Editing an antibody Fv against a Stappia transcriptional regulator

The target is a winged helix-turn-helix transcriptional regulator from an unclassified Stappia, possibly a single domain of it.

Target sequence: MEILKGAWTPNVIWCLAAGPRRFSELRLDIPAVSAKVLTARLRDLERKGVVARTVRPTSPPSVEYCLTDLGAELLPAIRAIVDVSHKLKTRNTPADLSGDTEVEVGE

Starting Fv, numbered sequentially along each chain: VH: EVQLVESGGSVVQPGRALRLSCAASGIDVDDYHMYWVRQAPGKGLEWLGYINDLIGEIYYADSVKGRFTISRDNSKNTLYLQMNSLRIEDTAVYYCAKNQGKRPIIYYGMAVWGQGTTVTVSS VL: QSVLTQPRSVSGSPGQSVTISCTGTSSSNVDIDYVSWYQQHPGKAPKFMIYDVNNLHSGVPDRFSGSKSGNTASLIISGLQAEDEADYYCSSRDGRRKLVFGGGTQLTVL

Backbone model:
């Protein structure tokens, strides 16, 4: 459970499942997250070996984040959490004040 | 040696459906981003969409979203493009392609291409 | 119309250098740092040449190079040869995980 600790951690992992993202792109994916919180989560996930920070060979060099192979092993658990969250919203009524972001998922 | 071979292109009437296949060898299709690109006669390249290498999340160009469906069958090592409600403007050579490398390396670049398969939509 | 703008055609003589531009708009989410370049001869599939602005793909002659300035990427071909006569496309990604091609540039070697 320590791996998933911290606000927005599952959201960051889920956004990186779709492919590599720059910091600014993750901010667009998760509009409610502050830069300070996102920085802390990426740093923690990198330290835990869930996320890799890659310096791309451009001029000047550019940075993006992606899942490691170990980080990708968390995706079934995160999908289960997402699926249950959708079921809970359906049971609780459509007038709930919680925010949600739709994500297209292919099979 | 990596090879991608498209098939299923034919002449069809407007409103019909067609499924294209992209058979891969030398790689597993679920290890890479897999792309569909088309080129109408005398025109430029148009990206249609891709399926990502992790959970199979799919992204489409706006021009085909809702009409075209990308899928893969890992047991056959094959990528598919299901094209519904075909229009005359869908006439093109259709290519599949794969990205350059696996995580965490470069994802965006169509490094290996098939030869293409031709779809002609005419009455 | 593409959000990546390329000149319709360029020309040069053997041994000269030519530059092909690829310009994104400031209102698009297209990221010039991910520009790739493709060469296409008539009747053939595109060939991957350059990725991430300035990195040569394996087997591409080093007379091909890439650069960027502001919102414009450039493909530079020095020591122009007859076999370089082809169509050239740039491509990059946007912030919505989609890709786009430029309109293509026809290179004629005179």
């Amino acid at each position: 459970m320590e791996i998933l600790k911290g606000a927005w951690t599952p959201n960051v992992i889920w956004c990186l499942a779709a492919g590599p993202r720059r910091f600014s792109e993750l901010r667009l994916d998760i509009p409610a997250v502050s830069a300070k919180v996102l920085t802390a989560r990426l740093r923690d996930l990198e330290r835990k070996g869930v996320v890799a920070r890659t310096v791309r060979p451009t001029s000047p060099p550019s940075v993006e984040y992606c899942l490691t192979d170990l980080g990708a092993e968390l995706l079934p658990a995160i999908r289960a959490i997402v699926d249950v969250s959708h079921k809970l919203k359906t049971r609780n009524t459509p007038a709930d004040l919680s925010g949600d972001t739709e994500v297209e998922v292919g099979e | 040696e990596v090879q991608l071979v498209e098939s299923g292109g034919s002449v069809v009437q407007p409103g019909r459906a067609l499924r294209l296949s992209c058979a891969a060898s030398g790689i597993d299709v679920d290890d890479y981003h897999m792309y569909w690109v088309r080129q109408a006669p005398g025109k430029g390249l148009e990206w249609l969409g891709y399926i990502n290498d992790l959970i199979g999340e799919i992204y489409y160009a706006d021009s085909v979203k809702g009409r075209f469906t990308i899928s893969r069958d890992n047991s056959k090592n094959t990528l598919y493009l299901q094209m519904n409600s075909l229009r005359i403007e869908d006439t093109a050579v259709y290519y599949c392609a794969k990205n350059q490398g696996k995580r965490p390396i470069i994802y965006y670049g169509m490094a290996v291409w098939g030869q293409g398969t031709t779809v002609t939509v005419s009455s | 119309q593409s959000v990546l703008t390329q000149p319709r055609s360029v020309s040069g003589s053997p041994g000269q250098s030519v530059t092909i531009s690829c310009t994104g708009t400031s209102s698009s989410n297209v990221d010039i740092d991910y520009v790739s370049w493709y060469q296409q001869h008539p009747g053939k599939a595109p060939k991957f040449m350059i990725y991430d602005v300035n990195n040569l793909h394996s087997g591409v002659p080093d007379r091909f190079s890439g650069s960027k300035s502001g919102n414009t990427a450039s493909l530079i071909i020095s020591g122009l040869q007859a076999e370089d006569e082809a169509d050239y496309y740039c491509s990059s990604r946007d912030g919505r995980r989609k890709l786009v091609f430029g309109g293509g540039t026809q290179l004629t070697v005179l």

No binding is measured here; all structures and outcomes are computed predictions.

1. The first candidate carries heavy-chain I58->M + R103->V + light-chain R97->P. I58 has no stable contact, and R103 rests against target L67. R97, in CDR-L3, hydrogen-bonds to the target's C15 backbone, lies along A18 and R21, and forms a salt bridge with D29. Once these edits are in the sequence, predicted affinity is lower, so the starting design remains the current lead. No reliable binding geometry emerges. Proline can supply neither arginine's charge nor its hydrogen bonds, a plausible contributor.

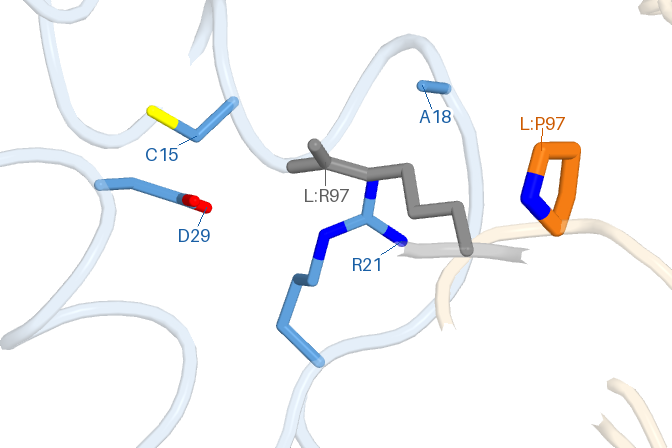
Light-chain R97->P near target C15, A18, R21 and D29, with the old side chain gray, the new one orange and target residues blue. Dashes in these pictures mark polar contacts in a single prediction; the text follows the consensus of the predictions, so the two can differ.

2. Next comes heavy-chain L54->R + Y59->G + Y107->R. L54 touches target L75, Y59 grazes A18, and Y107 in CDR-H3 covers the target's G19-P20 loop. Note on this set: predicted binding goes down. The complex cannot be placed with confidence, perhaps because charged arginines suit these nonpolar surfaces poorly.

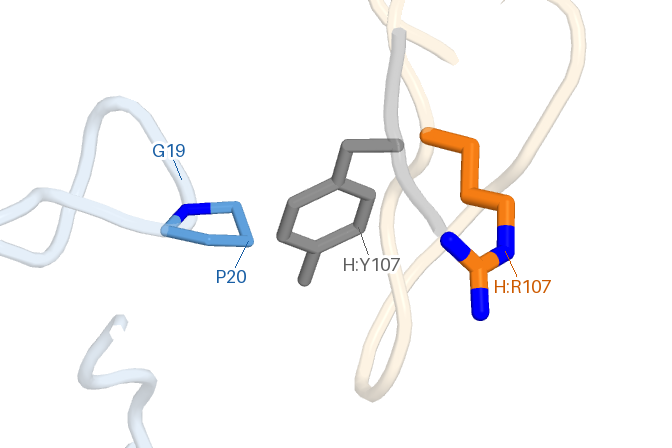
Heavy-chain Y107->R beside target G19 and P20.

3. This candidate has heavy-chain I105->P + I106->S + light-chain G95->N. Neither isoleucine holds a contact, while G95 hydrogen-bonds through its backbone to target R21. Should these edits be made, recognition of the target is expected to improve, and all three enter the current lead. N95 keeps the backbone bond and reaches the target's helical E25 and L28, while heavy-chain E57 gains a hydrogen bond to target W14. Asparagine may fill space that glycine leaves empty, though P105 and S106 could help indirectly by shaping CDR-H3.

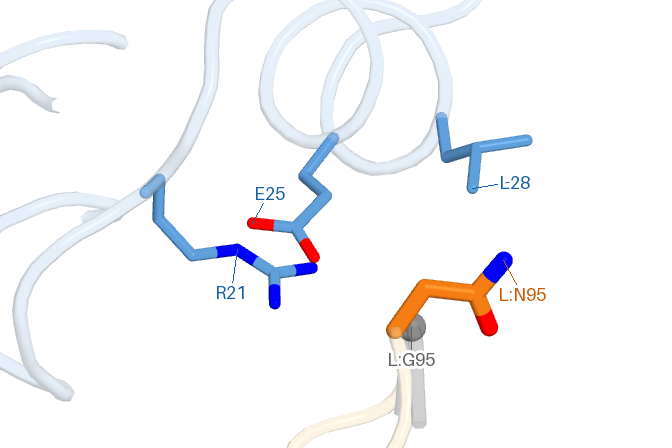
Light-chain G95->N with target R21, E25 and L28.

4. Consider light-chain Y34->L + D52->T + R97->E. In the current lead, Y34 hydrogen-bonds to target E64, D52 brushes R56, and R97 retains its contacts around D29. It seems that this combination is strongly unfavorable to predicted binding. No dependable complex results. Leucine lacks tyrosine's hydroxyl, and glutamate would face target D29 with the same charge; either could be costly.

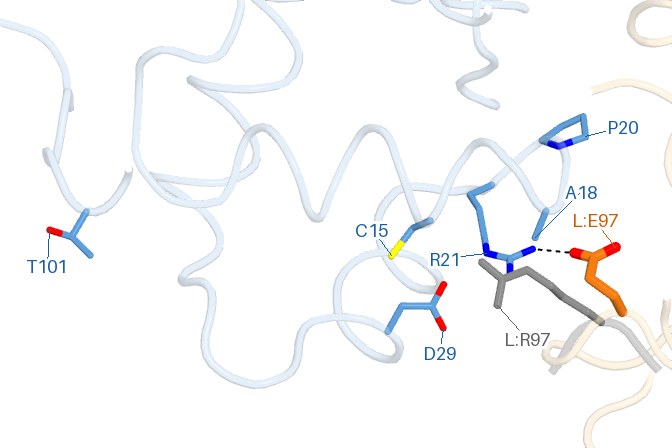
Light-chain R97->E near target C15, A18, R21 and D29.

5. The edits are heavy-chain N52->R + light-chain D31->S + R93->K. N52 hydrogen-bonds to the target's A17 backbone; D31 and R93 form salt bridges with target R22 and E25, respectively. The modelled effect on binding is strongly negative. R52 keeps the backbone bond and K93 the salt bridge, but S31 only skims R22, and heavy-chain L54 loses target A17. The missing charge pair and the bulkier R52 are both possible causes.

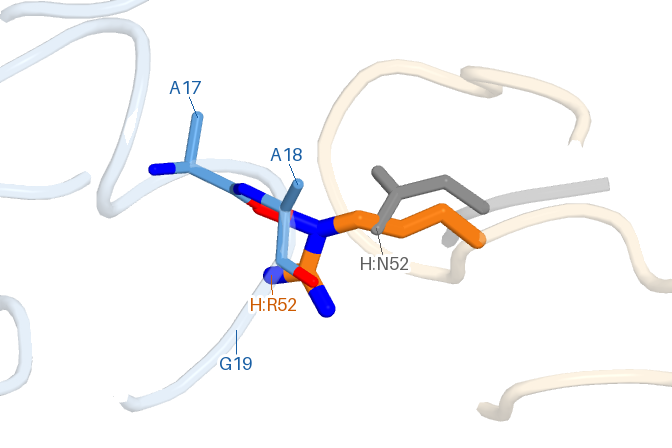
Heavy-chain N52->R beside target A17, A18 and G19.

6. Now take heavy-chain E57->H + light-chain D52->Y + R96->D. E57, in CDR-H2, hydrogen-bonds to target W14 and also touches V103; D52 and R96 graze target R56 and R21, respectively. With these edits in place, computed affinity is lower. H57 touches W14 without the hydrogen bond, and D96 makes no lasting contact. Y52 settles against target R56, but light-chain D33 loses its hold on R56 and T58. Added packing apparently fails to repay the lost polar contacts.

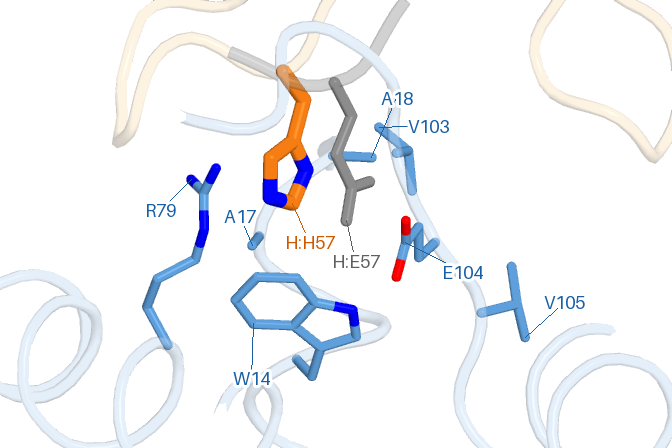
Heavy-chain E57->H near target W14, A17, A18 and V103.

7. This candidate combines heavy-chain D28->T + K102->E + light-chain N95->I. Only N95 has steady contacts, with target R21, E25 and L28. Note on these edits: predicted binding falls. T28 and E102 do not engage the target. I95 keeps the backbone bond but loses E25 and L28, and heavy-chain N52 loses its bond to target A17. A branched, nonpolar side chain may fit poorly beside the glutamate.

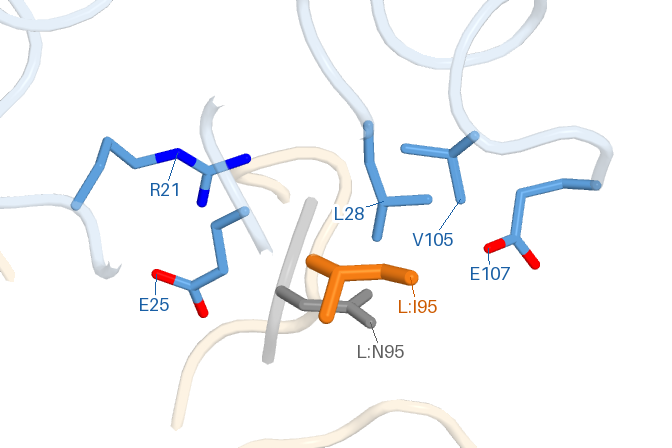
Light-chain N95->I with target R21, E25 and L28.

8. Here the edits are heavy-chain I58->T + Y107->L + light-chain N95->I. In the current lead, I58 pairs backbone to backbone with target E104 and touches G106, Y107 spans target A18 to P20, and N95 sits as before. Should they be made, modelled recognition deteriorates. T58 and L107 both disengage, I95 again keeps only its backbone bond, and heavy-chain E57 loses its bond to target W14. A flat ring probably covers the glycine-proline loop better than leucine does.

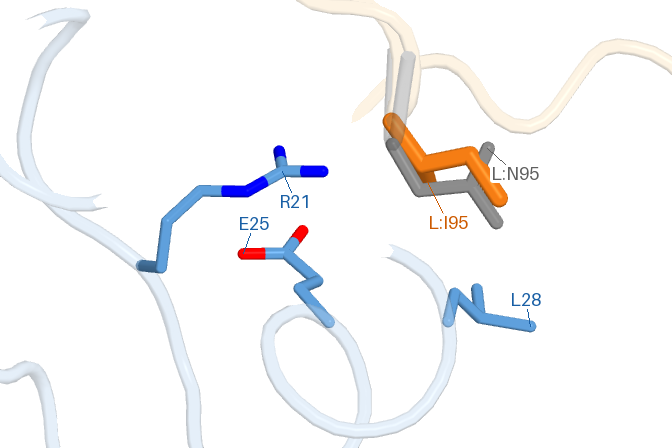
Light-chain N95->I beside target R21, E25 and L28.

9. Next is heavy-chain N52->W + light-chain N95->T + R97->Y. The original residues bond to target A17, R21 and C15, respectively, with R97 also pairing with D29. These edits seem unfavorable to predicted binding in the current lead. The Fv shifts on the target. W52 touches A17 and A18 without a hydrogen bond, T95 keeps E25 but not L28, and heavy-chain L54 leaves target A17 and L75. Y97 hydrogen-bonds to target C15, R21 and D29 but cannot form a salt bridge. The large rings may displace neighboring contacts.

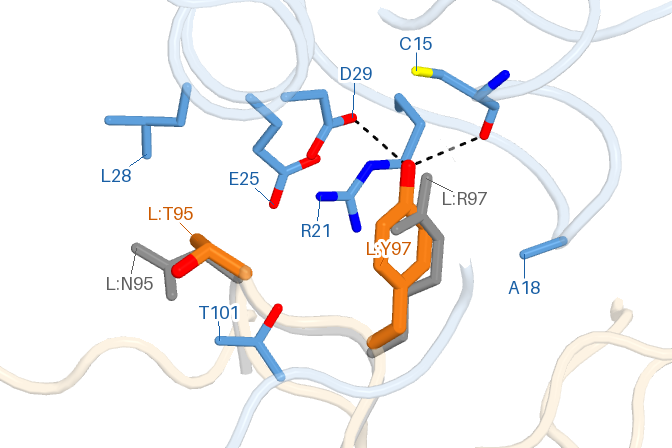
Light-chain R97->Y + N95->T near target C15, R21, E25, L28 and D29.

10. This candidate has heavy-chain Y108->W + light-chain N95->G + R97->K. Y108 touches target P20 and hydrogen-bonds to its backbone; N95 reaches E25 and L28, and R97 links C15 with D29. The computed effect on binding is negative. W108 covers target G19 and P20 without the bond, and G95 keeps only its backbone bond. K97 loses both C15 and D29, suggesting that charge alone cannot replace arginine's longer reach and forked tip.

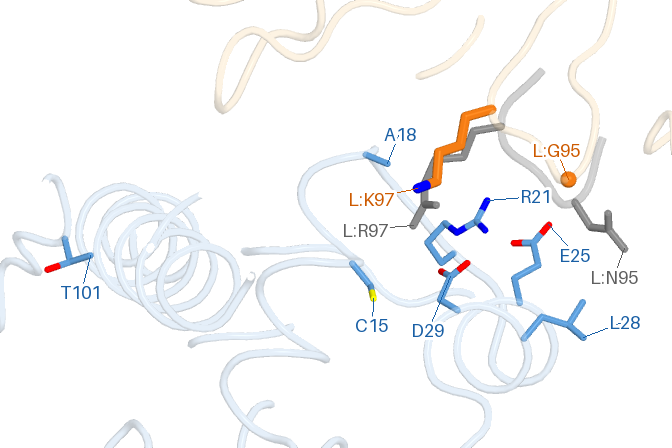
Light-chain R97->K + N95->G near target C15, R21, E25, L28 and D29.

11. Consider heavy-chain L54->D + G56->V + light-chain D33->L. L54 contacts target A17 and L75, and G56 shares a backbone hydrogen bond with target G106. D33, in CDR-L1, forms a salt bridge with target R22, bonds through its backbone to R56 and touches T58. Once these edits are made, predicted affinity is far lower. No trustworthy arrangement is found. The swaps put charge on a nonpolar patch and remove it from a charged one, while valine may strain the turn.

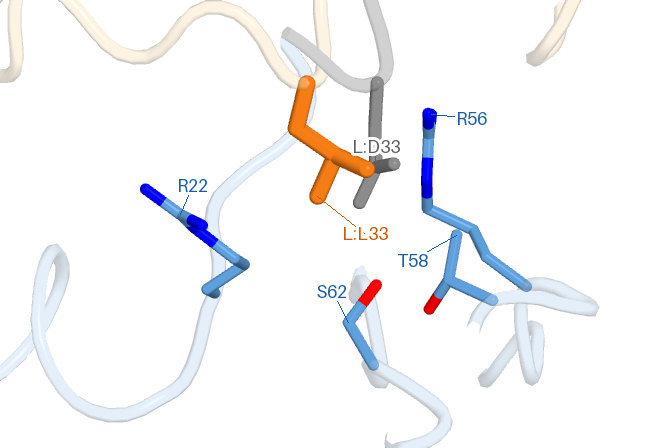
Light-chain D33->L among target R22, R56, T58 and S62.

12. The edits are heavy-chain E57->L + Y107->K + light-chain R93->Y. E57 bonds to target W14, Y107 covers A18 to P20, and R93 pairs with target E25. Note on this combination: modelled binding drops sharply. The placement of the Fv becomes uncertain. Each replacement removes the chemistry behind a contact (an acceptor, a ring, a positive charge), so the losses may accumulate.

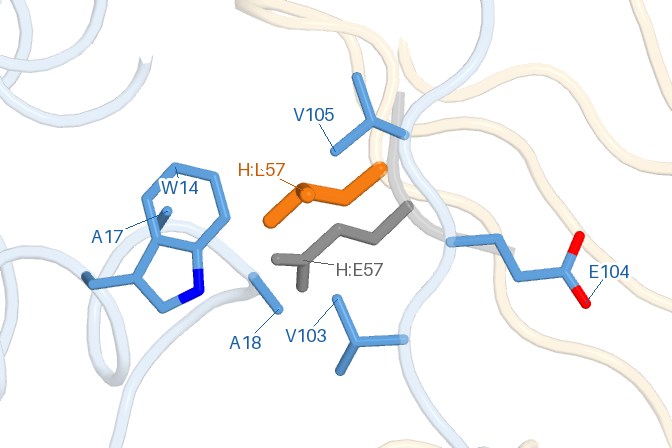
Heavy-chain E57->L near target W14, A17, A18 and V103.

13. Now take heavy-chain I51->T + E57->I + light-chain N95->S. I51 touches target G106, E57 engages W14 and V103, and N95 reaches E25 and L28. Should these edits be made, recognition is expected to deteriorate. T51 loses contact, I57 touches W14 but cannot accept its hydrogen bond, and S95 keeps only the backbone bond. Every replacement tried for N95 loses target L28, which suggests asparagine fits best, although other edits always accompany the change.

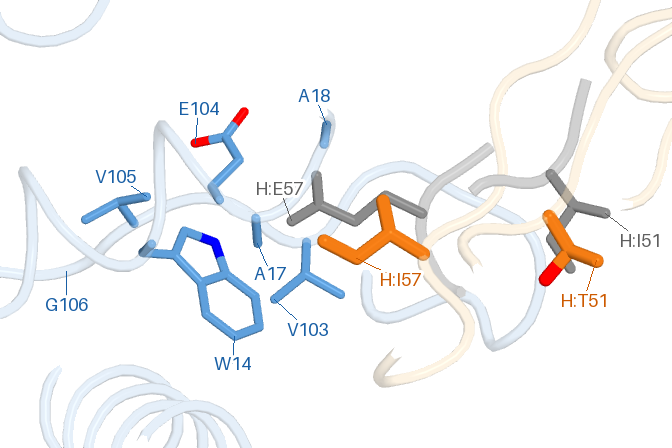
Heavy-chain E57->I + I51->T near target W14, V103 and G106.

14. This candidate carries heavy-chain H33->N + I55->L + S106->V. H33 grazes target A18, and S106 has no stable contact. I55 lies against the target's helical W14, A17 and L75, with a backbone bond to R79. It seems that these edits are strongly favorable to predicted binding, and all three join the current lead. L55 keeps those contacts and adds A18. Heavy-chain N52, L54 and P104 gain target A18, A72 and P20, respectively, while Y107 gives up A18. Leucine's shape may seat CDR-H2 more snugly, but N33 and V106, though out of contact, could share the credit.

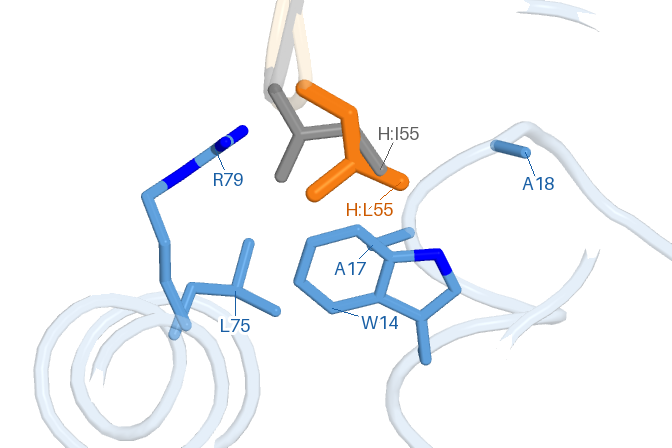
Heavy-chain I55->L with target W14, A17, A18, L75 and R79.

15. Next comes heavy-chain D53->P + K102->E + light-chain L99->T. None of the original residues steadily touches the target. The predicted effect on binding is strongly negative. P53 skims target A17 and A18, while E102 and T99 remain out of contact. The Fv shifts, heavy-chain N52 loses its bond to target A17, and heavy-chain L54 loses A17 and A72 despite a new backbone bond to R79. Proline may distort CDR-H2 between these residues.

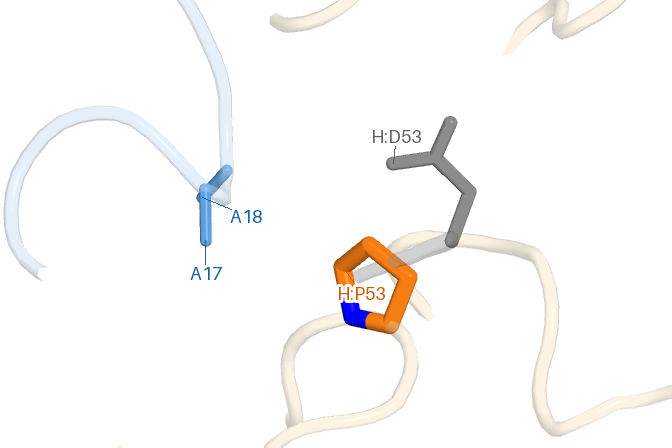
Heavy-chain D53->P beside target A17 and A18.

The best design overall is candidate 14, carrying heavy-chain H33->N + I55->L + I105->P + I106->V + light-chain G95->N. It is predicted to bind far better than the start, with moderate confidence in the modelled interface.

Final sequence: VH: EVQLVESGGSVVQPGRALRLSCAASGIDVDDYNMYWVRQAPGKGLEWLGYINDLLGEIYYADSVKGRFTISRDNSKNTLYLQMNSLRIEDTAVYYCAKNQGKRPPVYYGMAVWGQGTTVTVSS VL: QSVLTQPRSVSGSPGQSVTISCTGTSSSNVDIDYVSWYQQHPGKAPKFMIYDVNNLHSGVPDRFSGSKSGNTASLIISGLQAEDEADYYCSSRDNRRKLVFGGGTQLTVL

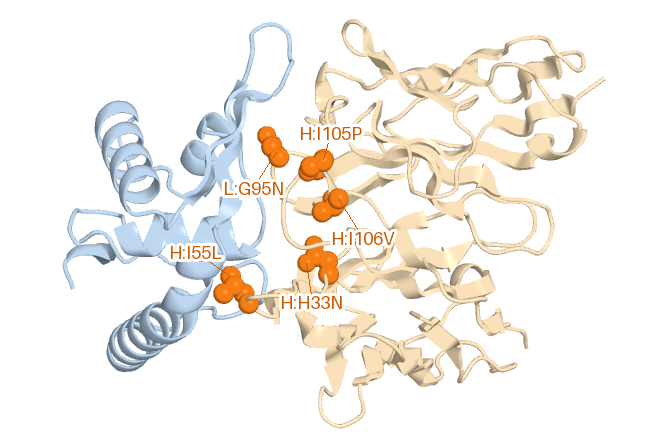
The final complex, with the target pale blue, the binder pale orange and side chains that differ from the start as orange spheres.

Because edits always come in groups, preferences at individual positions are inferences. On the heavy chain, the predictions favor leucines at 54 and 55 against the target's nonpolar W14, A17, A72 and L75, flanked by hydrogen bonds from N52 to the target's A17 backbone and from E57 to W14. Heavy-chain P104, Y107 and Y108 supply rings to cover the loop around target P20.

On the light chain, the predictions favor complementary polar groups: D31 and D33 for target R22, D52 for R56, the Y34 hydroxyl for E64, R93 for E25, and R97 for D29 and the C15 backbone. Light-chain N95 fits beside target E25 and L28. The predictions argue against charge at heavy-chain 54 or 107, bulk at heavy-chain 52, proline at heavy-chain 53, and replacing heavy-chain E57, light-chain R97 or the aspartates facing target R22.